Antibody Fv variants against a VOC family protein

The target is a VOC family protein from Pseudomonadota: MRIQGIYAALAATDIAVAEEFYTKLFDRGPDDRPMENLIQWRNVAGANIQIFKDGENAGSSLCTIVVPDMADARASLQAVGLRLSGEREGSFGKIAKLNDPDGNQITLAEPPR

The starting antibody Fv is: VH: QVQLVQSGAEVKKPGASVKVSCKASGYTFTGYIIHWVRQAPGQGLEWMGYIYPSVGSKSYHQNFKDRVTMTRDTSISTAYMELSRLRSDDTAVYYCARSVGEYMVRGPFGIWGQGTTVTVSS VL: DIVMSQSPSSLSASVGDRVTITCKSSQSLTLGASGIAALAWYQQKPGKSPKLLIYWANTLQSGVPDRFSGSGSGTDFTLTISSLQPEDFATYYCQQSRLGYTFGQGTKLEIK

Predicted starting complex, target first:
Amino acid sequence: MRIQGIYAALAATDIAVAEEFYTKLFDRGPDDRPMENLIQWRNVAGANIQIFKDGENAGSSLCTIVVPDMADARASLQAVGLRLSGEREGSFGKIAKLNDPDGNQITLAEPPR
Amino acid sequence: QVQLVQSGAEVKKPGASVKVSCKASGYTFTGYIIHWVRQAPGQGLEWMGYIYPSVGSKSYHQNFKDRVTMTRDTSISTAYMELSRLRSDDTAVYYCARSVGEYMVRGPFGIWGQGTTVTVSS
Amino acid sequence: DIVMSQSPSSLSASVGDRVTITCKSSQSLTLGASGIAALAWYQQKPGKSPKLLIYWANTLQSGVPDRFSGSGSGTDFTLTISSLQPEDFATYYCQQSRLGYTFGQGTKLEIK
Repeated sequence: MRIQGIYAALAATDIAVAEEFYTKLFDRGPDDRPMENLIQWRNVAGANIQIFKDGENAGSSLCTIVVPDMADARASLQAVGLRLSGEREGSFGKIAKLNDPDGNQITLAEPPR
Repeated sequence: QVQLVQSGAEVKKPGASVKVSCKASGYTFTGYIIHWVRQAPGQGLEWMGYIYPSVGSKSYHQNFKDRVTMTRDTSISTAYMELSRLRSDDTAVYYCARSVGEYMVRGPFGIWGQGTTVTVSS
Repeated sequence: DIVMSQSPSSLSASVGDRVTITCKSSQSLTLGASGIAALAWYQQKPGKSPKLLIYWANTLQSGVPDRFSGSGSGTDFTLTISSLQPEDFATYYCQQSRLGYTFGQGTKLEIK
């Protein structure tokens, strides 16, 4: 099988609200809108992410975003009105949580040094 | 200091339209969803739809989708609900309500306007 | 629409009583991996707008007395008032926000 690309998908109930949230999270608008119910970001640190309208599965999606510095990430998100919760530290480094408009869970992770 | 203040009571005849305003203060208007809910005399609460003020996108309940129009004016932090082709069973108190959190779609309504009584009588 | 059914439709109780009101949904209100239930409770006094009491089934809204609590999961939810006060005379509504937005029919609480 020849593969041209892979997109990880997060389910949403309202694409317009999700677009605004993820535009702030990724600090840019989507790269493509292939269909009415689908928006895409390409090359978010080498990954492709899409948001798809799926009311039944919205809230069930998981995503981990790896950051080099949790304090810098917190400050950047706070500047656009997004707040982290559940900040924890352990042998795995640092983690924090961010819920999207539908309750999809985004984990921020800073690897140990 | 976060509040929603609605326009005053209206008396309408069947077949007319009504436009209710909802002026927001004390918060960033564009980031919070505004819902519209009505309550007929002696009855429960009925969700009509919402508007996302940032881009003006909307979602309407099926029962109202052909008669309701929700709009906003971000320059004056005001949302509007217009209901057309009024019938006597549209007599109700109409509320605007804000989502509890910014960007929150699947959540409760944390702040409510005082309500606007619309009476439809022949 | 997800149908929300409350019971009882009305009840009478004395100041100091423990009161429970139940709400049942036609479908699960669980939001996927988060485990959060998209269920809220509102209080409405005559002539006033509704007031949010509880959201996500068991989270108390800021400024609401701690005698109010919520419990339940899936399709079955309960609002509890641990020690009824005179100002708790009102109608109570549950609401789902998993798929659209639907209110229960209400429970009228009367003080004896």

The site combines a helical face of the target (Val17, Glu20, Phe21), loops around Asp14, Ala58 and Pro101, and strand residues including Leu62. At the start, CDR-H2 meets Asp14 and the helix, CDR-H3 spans the helix and the Ala58 and Pro101 loops, and the light chain touches target Gly55 and Leu62. Residues are numbered sequentially along each chain, not by an antibody scheme. All structures and binding outcomes are computed, and none has been checked by experiment. Each design edits the baseline, the best sequence up to that point.

1. Heavy-chain Val55Thr is predicted to weaken binding. The CDR-H2 valine only grazes target Ala16 and Glu20, and threonine replaces one of its methyl groups with a hydroxyl. The variant cannot be placed reliably, so its contacts offer no explanation.

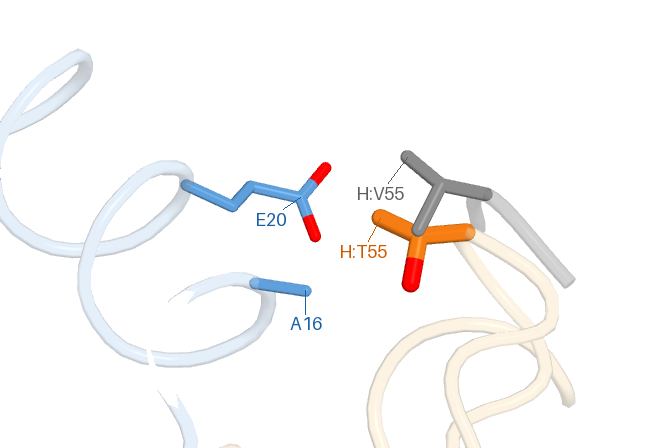
Heavy-chain Val55Thr is shown with the old side chain in gray, the new one in orange and target Ala16 and Glu20 in blue. Each close-up shows one of several predicted models, with close polar atoms joined by dashes; the text goes by what most predictions agree on, which may be fewer bonds.

2. With heavy-chain Arg106Lys, predicted affinity rises. This CDR-H3 position keeps its packing against target Ala58 and Asp102 and its hydrogen bond to the Ala58 backbone. Lysine adds a bond to the target Gly55 backbone and a main-chain bond with Pro101. Heavy-chain Tyr103 and Val105 gain contact with target Pro101 and Thr13, respectively, while light-chain Leu99 leaves target Gly55. The slimmer cation may let the loop settle more closely. This design becomes the baseline.

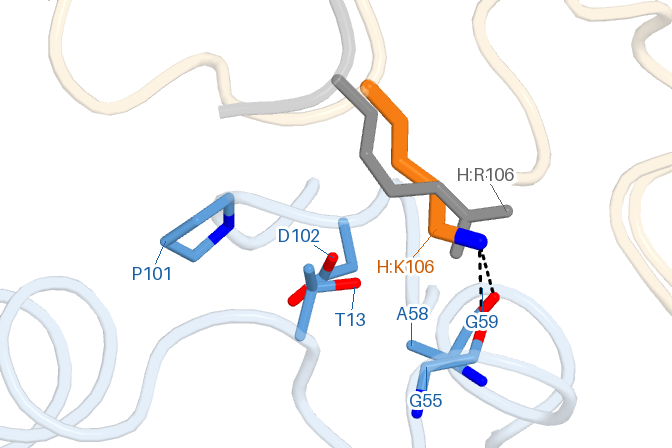
Heavy-chain Arg106Lys is shown with target Gly55, Ala58, Pro101 and Asp102.

3. The heavy-chain Val55Ser design is predicted to bind worse. Like valine, serine only brushes target Ala16 and Glu20. Elsewhere, heavy-chain Ser57 gains a hydrogen bond to target Asp14, and light-chain Arg98 loses its salt bridge with target Glu56. Together with the threonine result, this suggests a preference for a nonpolar side chain here.

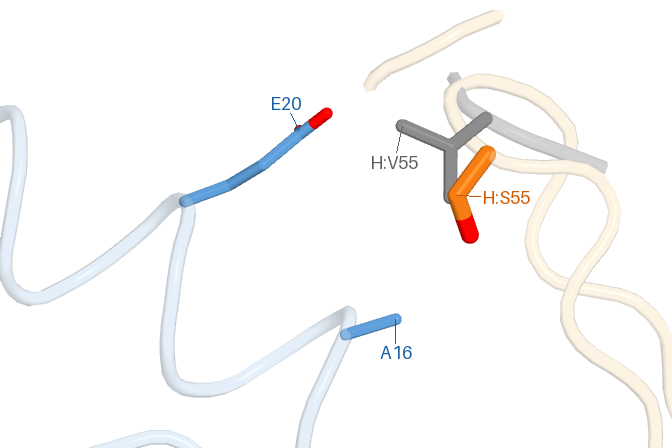
Heavy-chain Val55Ser appears beside target Ala16 and Glu20.

4. Light-chain Arg98His lowers predicted affinity. The CDR-L3 arginine forms a salt bridge with target Glu56 and a hydrogen bond to its backbone, whereas histidine hardly reaches it. Shorter and mostly uncharged, histidine is probably a poor partner for this carboxylate.

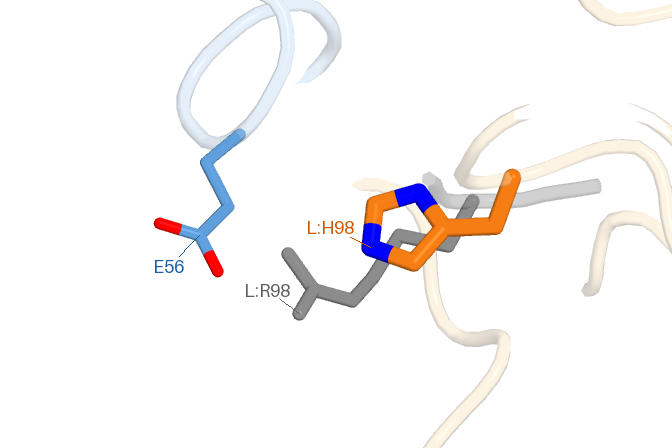
Light-chain Arg98His is shown with target Glu56.

5. Light-chain Gly32Lys is predicted to strengthen binding greatly. In CDR-L1, glycine makes only marginal contact with target Gly59 and Ser60, while lysine forms a main-chain hydrogen bond with Gly59 and rests against Ser60. Light-chain Ala33 gains contact with target Asn104, although heavy-chain Lys106 loses its bond to target Ala58. No salt bridge appears, so the benefit may come from added packing and a less flexible backbone rather than charge. The edit joins the baseline.

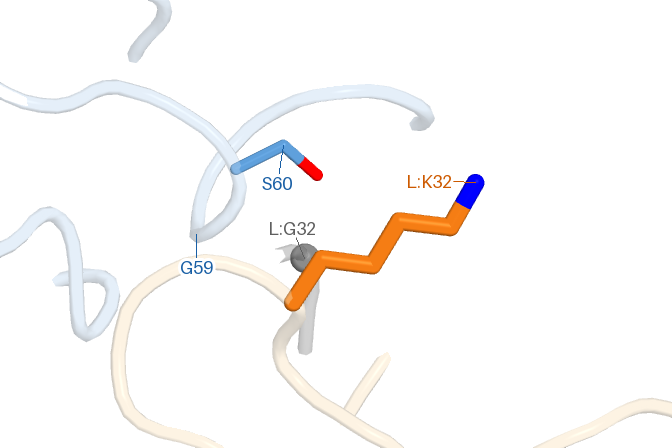
Light-chain Gly32Lys appears beside target Gly59 and Ser60.

6. Predicted affinity falls sharply with heavy-chain Lys106Asn. Asparagine keeps the main-chain bond with target Pro101, still packs against Asp102 and bonds to its backbone, but no longer reaches target Gly55 or Ala58. Heavy-chain Tyr103 and Val105 also lose some packing. Spanning the two target loops seems to require a long side chain, and a positive charge should suit the nearby Asp102.

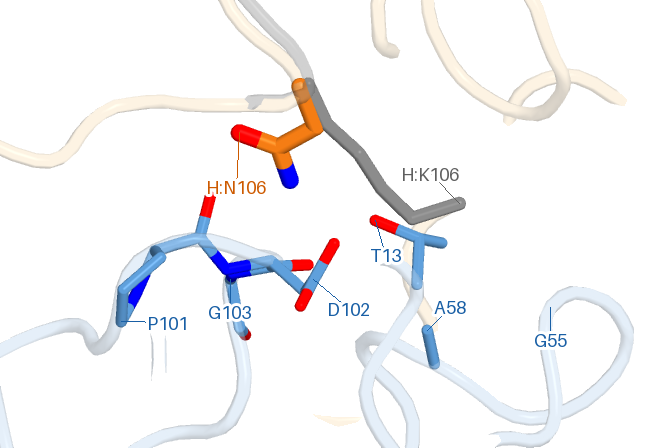
Heavy-chain Lys106Asn is drawn with target Gly55, Ala58, Pro101 and Asp102.

7. The light-chain Ala33Gln design is predicted to bind much worse. Alanine makes a main-chain bond with target Gly59 and nestles among Ser60, Leu62, Asn104 and Gln105. Glutamine keeps that bond, adds one to the target Ser60 backbone and touches Ser61, but gives up Asn104 and Gln105. The longer side chain probably cannot fit where the methyl group sits.

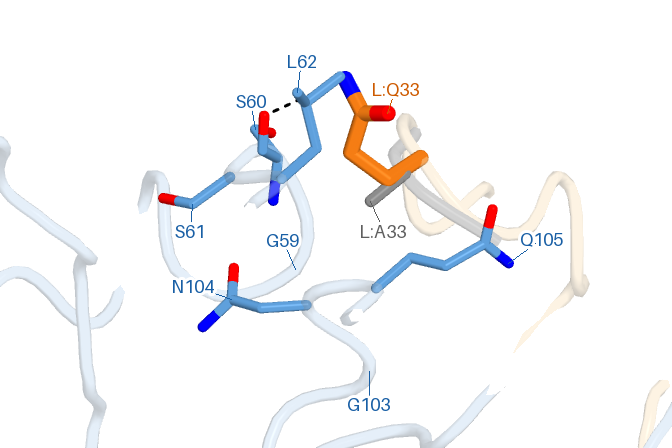
Light-chain Ala33Gln is shown with target Gly59, Ser60, Ser61, Leu62, Asn104 and Gln105.

8. Light-chain Ala33Asn is predicted to weaken binding severely. Of alanine's contacts, only that with target Leu62 survives, and light-chain residues 32 and 33 both lose their main-chain bonds with target Gly59. Even a short amide appears to displace the loop.

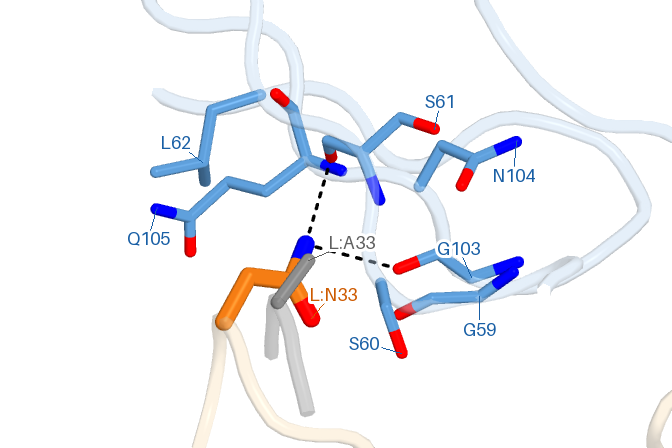
Light-chain Ala33Asn appears with target Gly59, Ser60, Leu62, Asn104 and Gln105.

9. With light-chain Ala33Arg, predicted affinity falls steeply. Like glutamine, arginine keeps the bond with target Gly59, bonds to the Ser60 backbone and trades Asn104 and Gln105 for Ser61. The extra hydrogen bond apparently cannot make up for alanine's close fit.

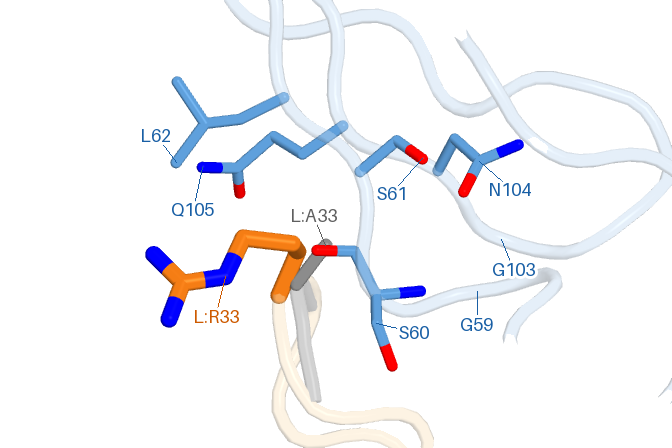
Light-chain Ala33Arg is drawn with target Gly59, Ser60, Ser61, Leu62, Asn104 and Gln105.

10. The light-chain Ala33Val design is predicted to bind far worse. Valine touches target Ser60, Ser61, Leu62 and Gln105 but loses Asn104, and both CDR-L1 bonds with target Gly59 disappear. Light-chain Lys32 also leaves target Ser60, and heavy-chain Tyr103 leaves target Val17. Because valine is nonpolar, bulk is the likelier problem at this position.

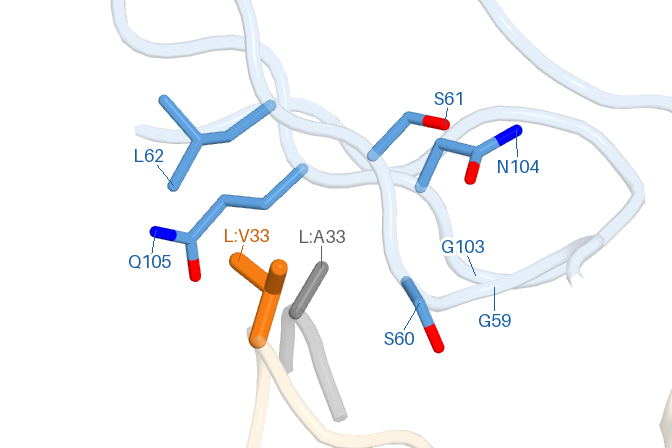
Light-chain Ala33Val is shown among target Gly59, Ser60, Ser61, Leu62 and Gln105.

11. Heavy-chain Lys106Arg, a return to the starting residue, is predicted to weaken binding. Arginine keeps lysine's contacts and adds a salt bridge with target Asp102 and a bond to the Ala58 backbone. However, heavy-chain Tyr103 and Val105 lose the contacts with target Pro101 and Thr13 gained in design 2. The fit of the whole loop may outweigh extra polar bonds at one residue.

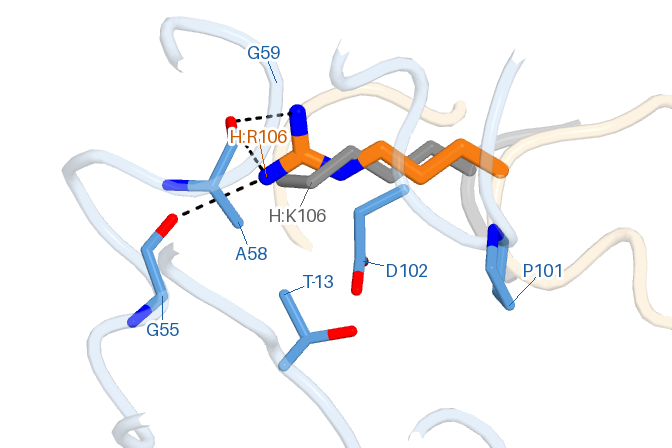
Heavy-chain Lys106Arg appears with target Thr13, Gly55, Ala58, Pro101 and Asp102.

12. Light-chain Leu31Lys causes a large fall in predicted affinity. Leucine lies loosely beside target Ala58, Gly59, Asp102 and Gly103, while lysine bonds to the Asp102 backbone. Heavy-chain Ser57 and Lys106 gain hydrogen bonds, but heavy-chain Tyr103 loses target Val17 and Lys24 as it picks up Asp100. A charge here may shift how the Fv sits, though these mixed changes do not clearly explain the size of the loss.

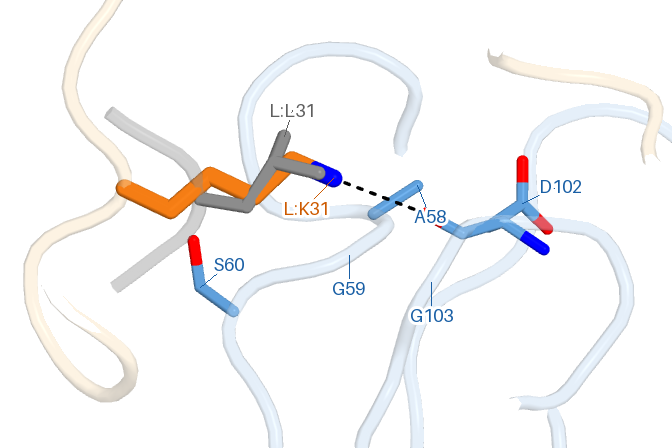
Light-chain Leu31Lys is shown near target Ala58, Gly59, Asp102 and Gly103, with the old binder laid onto the new pose.

13. The heavy-chain Val105Leu design is predicted to bind better. Leucine keeps the packing against target Val17 and Pro101 and the main-chain bond with Pro101, but loses Thr13. Heavy-chain Val55 now packs against target Ala16, heavy-chain Ser57 bonds to target Asp14, and heavy-chain Lys106 forms a salt bridge with target Asp102. Heavy-chain Tyr103 releases target Val17 and Lys24. The larger aliphatic side chain may seat the heavy chain better on this nonpolar patch. This design is the new baseline.

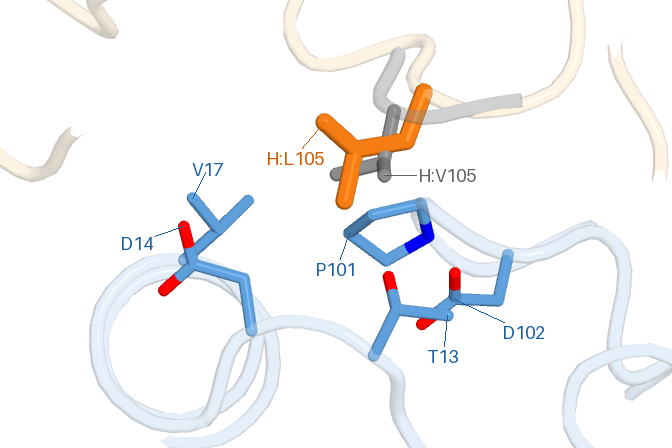
Heavy-chain Val105Leu is drawn with target Thr13, Asp14, Val17, Pro101 and Asp102.

14. Heavy-chain Tyr103Pro is predicted to weaken binding greatly. Tyrosine covers a hydrophobic surface formed by target Phe21, Leu82 and Pro101. The variant has no dependable modelled arrangement, so the missing ring and a constrained CDR-H3 backbone are only plausible causes.

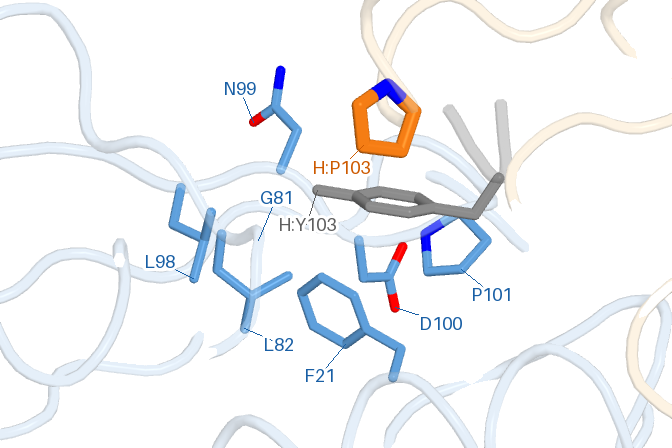
Heavy-chain Tyr103Pro is laid onto the earlier design's pose beside target Phe21, Leu82 and Pro101.

15. Predicted affinity falls sharply with light-chain Ala33Ile. Isoleucine retains contact with target Ser60, Leu62 and Gln105 but not Asn104. As with valine, both main-chain bonds with target Gly59 are lost and light-chain Lys32 leaves target Ser60, suggesting that a branched side chain pushes the loop away.

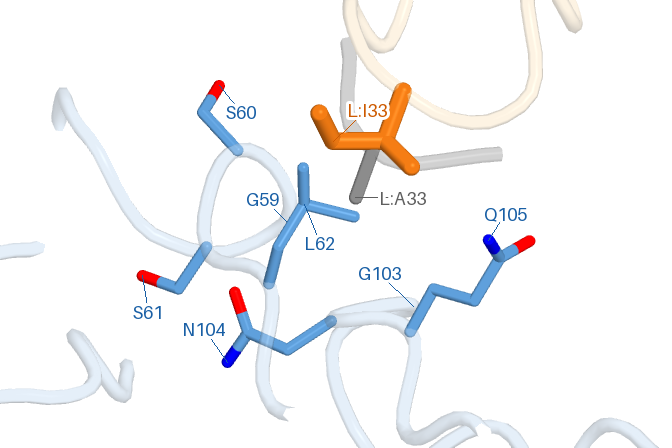
Light-chain Ala33Ile appears with target Gly59, Ser60, Leu62, Asn104 and Gln105.

16. Light-chain Ala33Asn, now on the baseline carrying heavy-chain Leu105, is predicted to weaken binding. Asparagine bonds to the target Ser60 backbone but packs only against Leu62, and both bonds with target Gly59 again disappear. Light-chain Arg98 gains a salt bridge with target Glu56. The added polar contacts may explain why the loss is milder than in design 8.

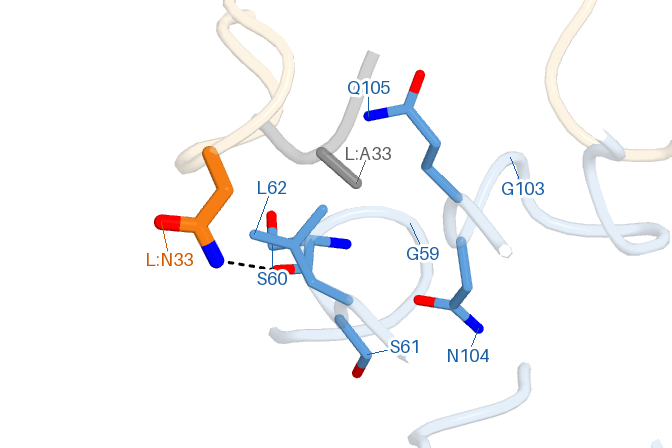
Light-chain Ala33Asn is shown beside target Gly59, Ser60, Leu62, Asn104 and Gln105.

The best sequence overall is design 13, which carries heavy-chain Arg106Lys and Val105Leu with light-chain Gly32Lys. Its interface is modelled with confidence, and it is predicted to bind far better than the start.

Its sequence is: VH: QVQLVQSGAEVKKPGASVKVSCKASGYTFTGYIIHWVRQAPGQGLEWMGYIYPSVGSKSYHQNFKDRVTMTRDTSISTAYMELSRLRSDDTAVYYCARSVGEYMLKGPFGIWGQGTTVTVSS VL: DIVMSQSPSSLSASVGDRVTITCKSSQSLTLKASGIAALAWYQQKPGKSPKLLIYWANTLQSGVPDRFSGSGSGTDFTLTISSLQPEDFATYYCQQSRLGYTFGQGTKLEIK

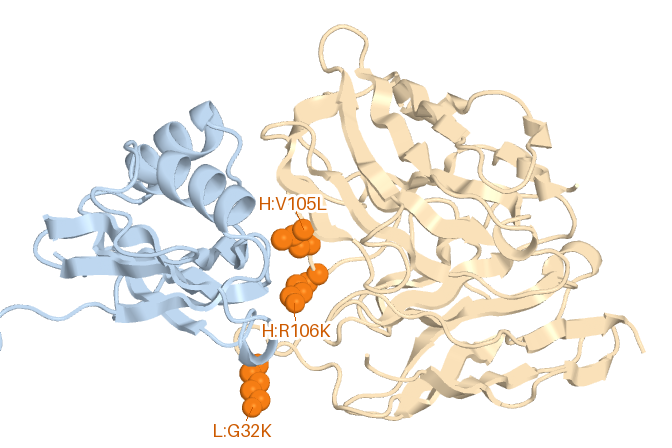
The final complex is shown with the target in pale blue, the binder in pale orange and the side chains that differ from the start as orange spheres.

In the heavy chain, the predictions favor a CDR-H3 that covers the target's hydrophobic patch, with aromatic Tyr103 against target Phe21, Leu82 and Pro101, and aliphatic Leu105 against target Val17 and Pro101. At heavy-chain position 106, beside target Asp102, they prefer lysine to arginine and strongly to asparagine. CDR-H2 supplies hydroxyl groups from Tyr50, Tyr52, Ser54 and Ser57 to target Asp14 and Glu20, while its position 55 fares better as valine than as serine or threonine.

In the light chain, the predictions favor a CDR-L1 backbone bonded to target Gly59, with lysine rather than glycine at position 32 and a small alanine at 33. They also favor light-chain Arg98 over histidine near target Glu56. The edits they most disfavor are larger side chains at light-chain position 33, lysine at light-chain position 31, and proline at 103 or asparagine at 106 in the heavy chain, even though several of these form new hydrogen bonds.